The starting design is an 82-residue helical minibinder that rests its first and third helices against a Nudix hydrolase domain-containing protein from Cylindrospermopsis raciborskii.

Target sequence: MTDSDFSFLDLIGHKIDLSFNDRKFSDYPDDVLVFAFYQNYLVMTKHKTRGLELPGGKIHLGEYPLQAVFRETWEETGGILNSIQQIGEYIIRDYKGKDRIKSIYYGRITRFSNLPDGFETNGFELLSLPVNAQKDGFSPLVRDYVFTLTLEYLKSIKFGFYGDNRDVRL

Starting binder sequence: NDDEDAENAEKFAKMFMELLDFIQDIFEKGNLDEKGIEKLRKKGKKKARELTKKYGVPESKEFIKIIDQFIDELKRAKKKKQ

The predicted pose of the binder on its target:
Amino acid sequence: MTDSDFSFLDLIGHKIDLSFNDRKFSDYPDDVLVFAFYQNYLVMTKHKTRGLELPGGKIHLGEYPLQAVFRETWEETGGILNSIQQIGEYIIRDYKGKDRIKSIYYGRITRFSNLPDGFETNGFELLSLPVNAQKDGFSPLVRDYVFTLTLEYLKSIKFGFYGDNRDVRL
Amino acid sequence: NDDEDAENAEKFAKMFMELLDFIQDIFEKGNLDEKGIEKLRKKGKKKARELTKKYGVPESKEFIKIIDQFIDELKRAKKKKQ
């Protein structure tokens, strides 16, 4: 592994600083992003307007990141995490000096419940790796280097990359 | 059956979130040393058993492991705070 830190632009031109170095992880992130796996499938949520994307969202007032990871994964996919680990962090740099910090988590789902009512998703999909997020049906939010580089990092540490996997139609 | 399993999973998720809130509340109200942290682990596990009865769901060993992980994360966050 040659680098743990990366810098690039997101889809709308914001500067992104991404790190997998746990010495750089912030104590007070704004959001969580979850690379959740059921068996060897990546679990994605079906956002009603954006398409397939990763579970995640804003950390609520008074909530710790691990609570947000569990809650967002459950609310958006019905998935119940058995294992949760922070693996990265990225910072969206504002040109006016206000940064937005997103913690990246790896997790394993052991079972699914029904989705809570009123959420912006139509459930979940199981995707075999590798995932080509440039295809139709994927959210713009997973067509950036955060998604690609994090999957490459997970492969380098052998998380989530085993066996014969099935495609998204499952 | 699959409907019963999904309903039990939903109850488990709600119960687990309530449990994490309980643990967080005790941790934040206290100035806990290592002995206090061990008491919190015991209180968390006891509360988990009470909540499994309240929600009518079976106990799970994996559930207990996440409790310990959460308490470890709370400790780590406090140690990084000045």

The binder's first helix lays Phe12, Ala13, Phe16 and Met17 across a hydrophobic patch formed by target Phe70, Trp74 and Ile80. Further along, its Asp21, Gln24 and Glu28 make hydrogen bonds around target Tyr64 and Gln67. The third helix runs from target Asn82 past Leu66 to Tyr64.

Every structure and outcome here comes from computation, not from measurement. Each mutant is compared with the baseline, the best design up to that point.

## Mutant 1: F70I

Binder Phe70, in the third helix, lies against target Leu66 and Gln67. For binding to the target, F70I is predicted to be very harmful. The mutant cannot be placed reliably, so its contacts are unknown. A shorter, branched isoleucine may be unable to cover the surface that the flat ring does. The baseline stays.

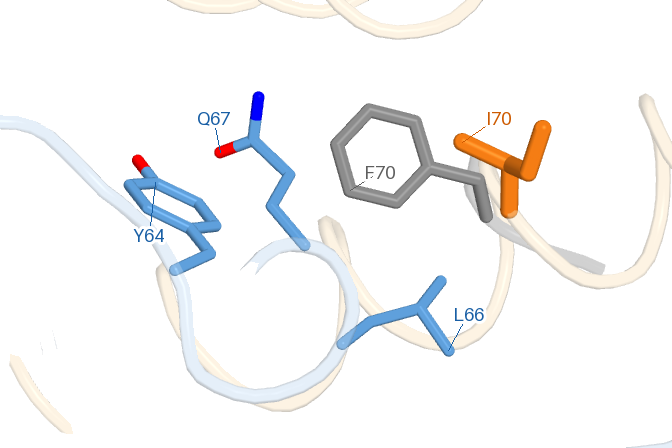
The F70I swap, with the old side chain in gray, the new one in orange, and target Tyr64, Leu66 and Gln67 in blue. Throughout, dashed lines are the polar contacts of just the one model drawn; the discussion ignores those that don't recur across predictions.

## Mutant 2: A9I

Binder Ala9, in the first helix, sits against target Arg111 and Ser113. Placed in the baseline, A9I shifts predicted binding sharply for the worse. No dependable binding arrangement emerges. The space probably suits a methyl group and is too tight for isoleucine, and alanine is kept.

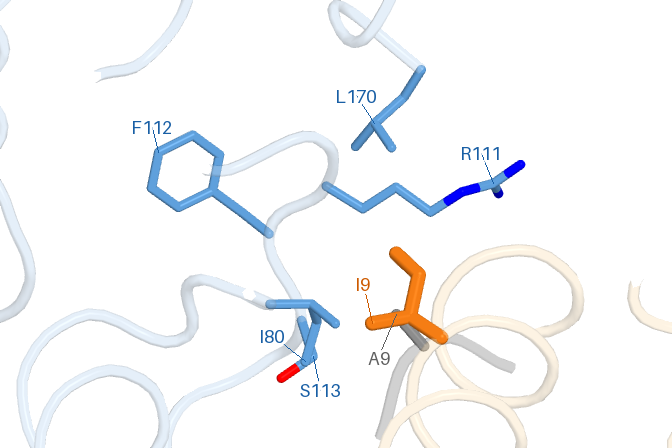
The A9I swap with target Ile80, Arg111, Phe112 and Ser113.

## Mutant 3: E10G and E62N

Binder Glu10, in the first helix, only grazes target Trp74, Ser113 and Asn114, while binder Glu62, in the third, rests on target Asn82. This mutant's predicted affinity is much higher than the baseline's, and both swaps are carried forward.

Gly10 makes faint contact with target Trp74 and Ser113, and Asn62 just brushes target Asn82, so added packing does not explain the gain. Removing bulk or negative charge from the rim of the interface may help, but the effects of the swaps cannot be separated here.

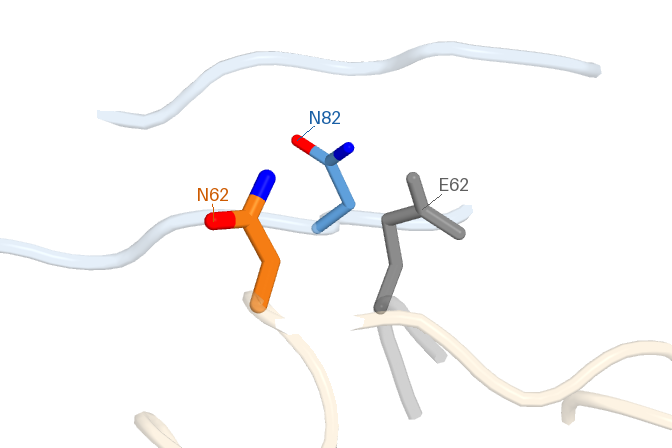
The E62N swap beside target Asn82.

## Mutant 4: M17E and E73L

Binder Met17 nestles among target Phe70, Arg71 and Trp74. Binder Glu73 touches target Pro65 and Leu66 and hydrogen-bonds to the latter's backbone. With M17E and E73L together, modelled binding deteriorates severely, and neither is kept.

The mutant's position on the target is uncertain. Glutamate at 17 would put a charge against aromatic rings, and leucine at 73 cannot make a side-chain hydrogen bond. Either or both could be responsible.

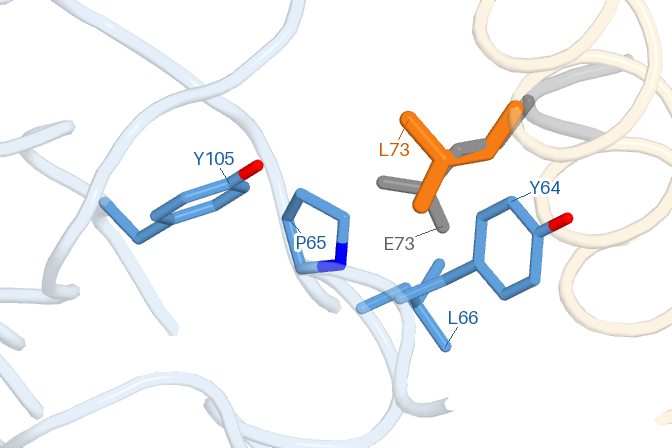
The E73L swap, overlaid on the earlier design's pose, with target Tyr64, Pro65, Leu66 and Tyr105.

## Mutant 5: I66L

Binder Ile66, in the third helix, leans on target Asn82. Next to the baseline, the I66L mutant is predicted to bind better, and it becomes the new baseline.

The leucine keeps the Asn82 contact and also reaches target Ile84. Further away, target Tyr28 gains a hydrogen bond with the backbone of binder Ala77 and a contact with binder Lys81. Leucine branches one carbon further from the backbone than isoleucine, which may suit both the helix and the target strand opposite.

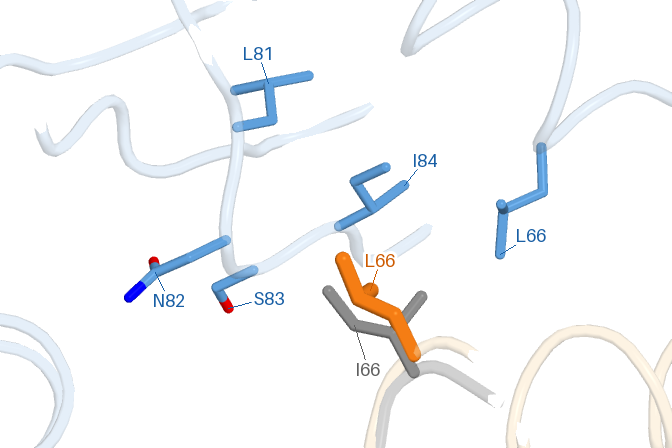
The I66L swap with target Leu66, Leu81, Asn82, Ser83 and Ile84.

## Mutant 6: K39R

Binder Lys39 lies in the second helix and has no lasting contact with the target. The K39R mutant's predicted engagement remains about steady. Arginine finds no stable partner on the target either, and keeping the same charge away from the interface probably changes little. The baseline retains lysine.

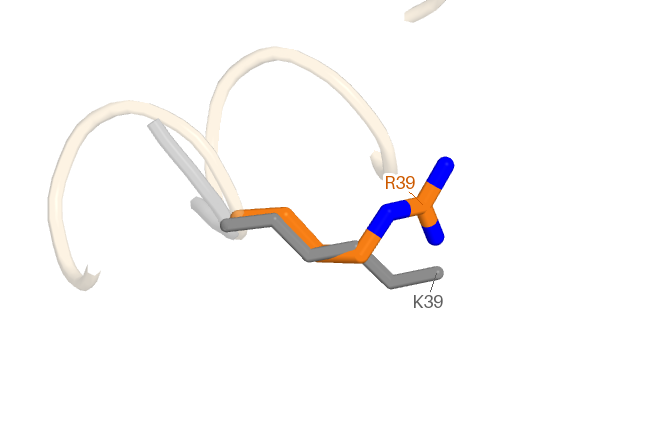
The K39R swap, with no target residue near enough to draw.

## Mutant 7: K81M

Binder Lys81, in the tail after the third helix, touches target Tyr28. For binding to the target, K81M is predicted to be beneficial, and it joins the baseline.

Met81 itself has no persistent contact with the target. Elsewhere, the binder loop before the third helix gains hydrogen bonds, from the Gly56 backbone to target Arg111 and from Glu59 to target Asn82. Binder Ala13 trades target Phe70 for Ile80, and binder Glu73 loses its contact with target Pro65 and its bond to the Leu66 backbone. The benefit may come from a small resettling of the binder, though the contacts do not show how methionine would cause it.

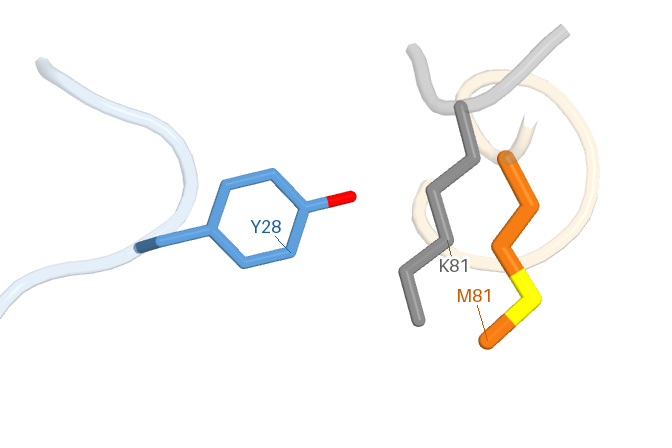
The K81M swap near target Tyr28.

## Mutant 8: F22W and F70L

Binder Phe22, in the first helix, makes no regular contact with the target, whereas binder Phe70 now covers target Tyr64, Leu66 and Gln67. Placed in the baseline, F22W and F70L shift computed binding very unfavorably, and both are dropped.

Trp22 stays out of the interface, and Leu70 only skims the ring's former partners. The loop hydrogen bonds disappear, as does the bond from binder Gln24 to target Gln67. Losing the ring at 70 is a plausible cause, given F70I, but the larger Trp22 could also disturb the binder's fold.

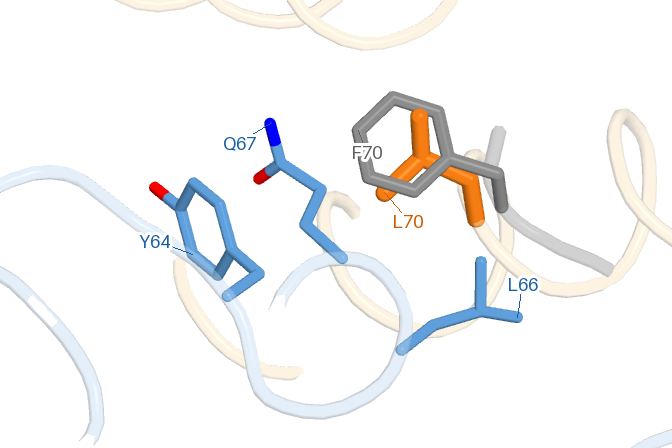
The F70L swap with target Tyr64, Leu66 and Gln67.

## Mutant 9: L66I

Binder Leu66 contacts target Asn82 and Ile84, and this swap restores the starting residue. The mutant's predicted affinity is far lower than the baseline's, so leucine stays.

Isoleucine touches the same residues and target Leu66 as well, but the loop hydrogen bonds are lost and binder Phe63 leaves target Leu81. Since the side chains are isomers, shape is the likely cause: branching next to the backbone may change how the helix sits.

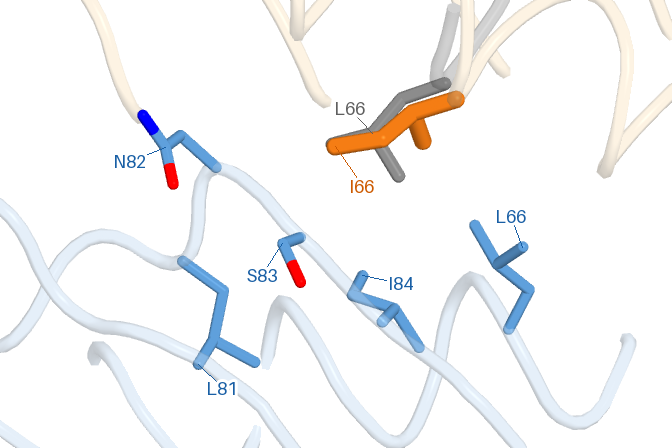
The L66I swap with target Leu66 and Leu81 through Ile84.

## Mutant 10: G10V

Binder Gly10 lies just within reach of target Trp74 and Ser113. For the G10V mutant, binding is predicted to deteriorate greatly, and glycine is kept.

Valine lightly touches those residues and target Asn114, much as glutamate did. Binder Ala6 loses target Ser113, binder Ala13 loses target Ile80, and the Gly56 bond to target Arg111 breaks. A side chain this large may keep the first helix from settling closely, which would also fit the earlier gain when Glu10 was among the residues replaced.

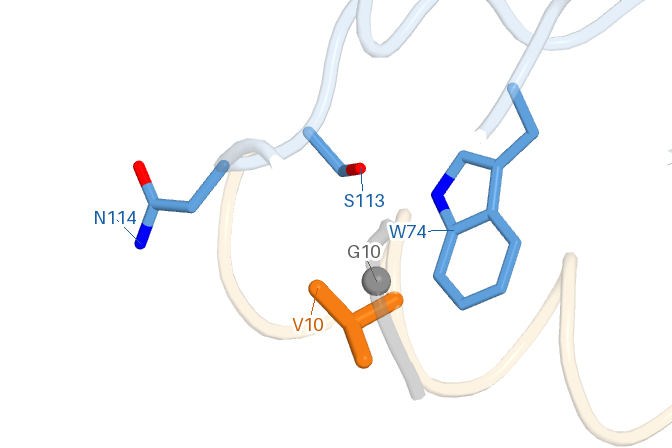
The G10V swap with target Trp74, Ser113 and Asn114.

## Mutant 11: E73F

In the current baseline, binder Glu73 rests against target Tyr64. Next to that design, the E73F mutant is predicted to bind far worse, and it is set aside.

There is no trustworthy complex from which to read contacts. A ring beside a tyrosine can look attractive, but this site may need a flexible polar side chain that can approach the target backbone. The mutant containing E73L is consistent with that, although it also changed Met17.

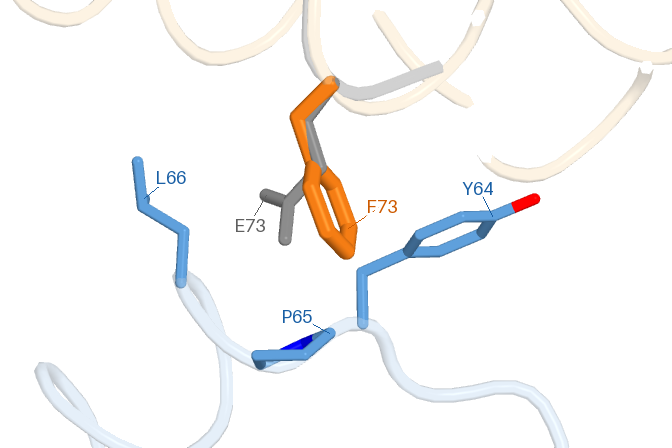
The E73F swap, overlaid on the earlier design's pose, with target Tyr64, Pro65 and Leu66.

## Mutant 12: F70H

Binder Phe70 spans target Tyr64, Leu66 and Gln67, and histidine offers a smaller, polar ring. The F70H mutant's modelled engagement with the target fades markedly, so phenylalanine remains.

His70 holds only the Gln67 contact, and the loop hydrogen bonds are lost. Taken with the isoleucine and leucine mutants, this suggests that the site needs a side chain that is both broad and nonpolar.

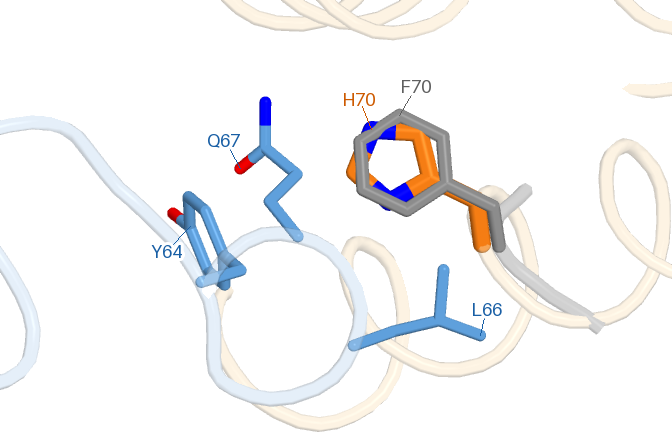
The F70H swap with target Tyr64, Leu66 and Gln67.

## Mutant 13: F16L

Binder Phe16, in the first helix, meets the ring of target Phe70. For binding to the target, F16L is predicted to be highly damaging, and the baseline is unchanged.

Leucine still reaches target Phe70, but neighboring binder Met17 loses target Arg71 and the loop hydrogen bonds go. Ring-against-ring packing may position the helix in a way that the smaller leucine cannot.

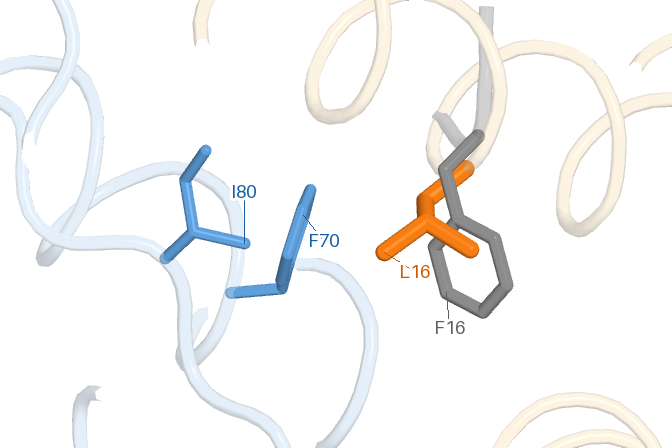
The F16L swap with target Phe70 and Ile80.

## Mutant 14: L66W

Binder Leu66, lying against target Asn82 and Ile84, becomes tryptophan. Placed in the baseline, L66W shifts predicted binding steeply downward, and it is not adopted.

The indole spreads over target Leu66, Phe70 and Leu81 through Ile84, and the residue hydrogen-bonds to the Asn82 backbone. Yet binder Ala13 loses target Ile80, and the loop hydrogen bonds vanish. The bulky ring probably gains its local contacts at the expense of the wider fit.

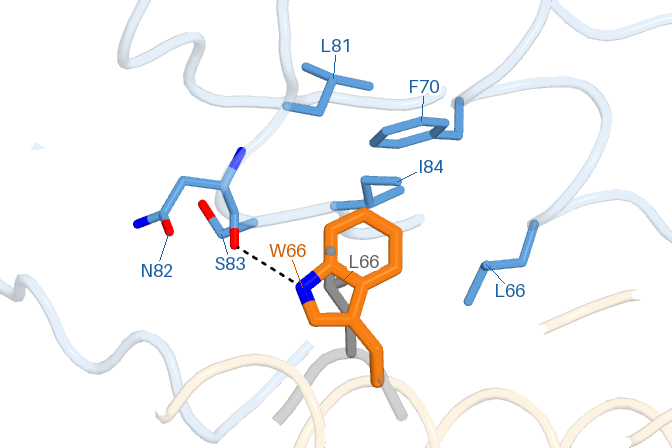
The L66W swap with target Leu66, Phe70 and Leu81 through Ile84.

## Mutant 15: L66V

The same binder leucine, with its contacts to target Asn82 and Ile84, is shortened to valine. This mutant's computed affinity is much lower than the baseline's, and leucine is retained.

Valine makes only glancing contact with target Leu66 and Asn82 and no longer reaches Ile84. The loop hydrogen bonds are again absent. Valine probably combines the unsuitable branching of isoleucine with too little reach.

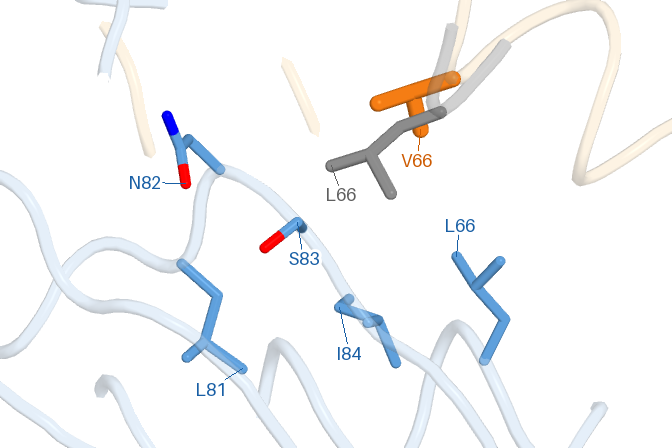
The L66V swap with target Leu66 and Leu81 through Ile84.

## The final design

The best design overall is mutant 7, which carries E10G, E62N, I66L and K81M. It is predicted to bind far better than the starting design, and its interface is modelled with confidence.

Final binder sequence: NDDEDAENAGKFAKMFMELLDFIQDIFEKGNLDEKGIEKLRKKGKKKARELTKKYGVPESKNFIKLIDQFIDELKRAKKKMQ

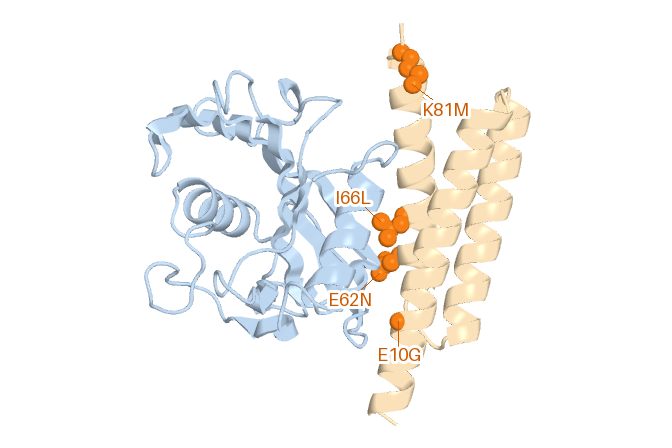
The whole final complex, with the target in pale blue, the binder in pale orange, and side chains that differ from the start as orange spheres.

## What this target wants

The predictions favor a closely fitted hydrophobic center. On the binder's first helix, that means aromatic Phe16 against target Phe70, with Phe12, Ala13 and uncharged Met17 covering the patch around target Trp74 and Ile80. Alanine at binder position 9 and glycine at 10 suit the close approach to target Ser113. On the third helix, the preferences are leucine at 66, facing target Asn82 and Ile84, phenylalanine at 70, over target Tyr64, Leu66 and Gln67, and polar glutamate at 73.

Polar contacts surround this center in the final model. Binder Asp21 and Gln24 bond to target Gln67, Glu28 to target Tyr64, and Gln69 to the backbone of target Ile84, while binder Lys80 forms a salt bridge with target Asp27. The loop bonds from binder Gly56 and Glu59 accompany the best predicted fit, though none of these polar contacts is probed by a swap at its own position. Methionine is favored over lysine at binder position 81 for no clear reason, and Asn62 is never tried alone.

The predictions argue against added bulk at binder positions 9 and 10, smaller replacements for the rings at 16 and 70, and a beta-branched or oversized residue at 66. They also disfavor a large hydrophobic residue at 73 and, less certainly, a charge at 17. They favor side chains that preserve the fit of the whole binder over those that merely touch more of the target.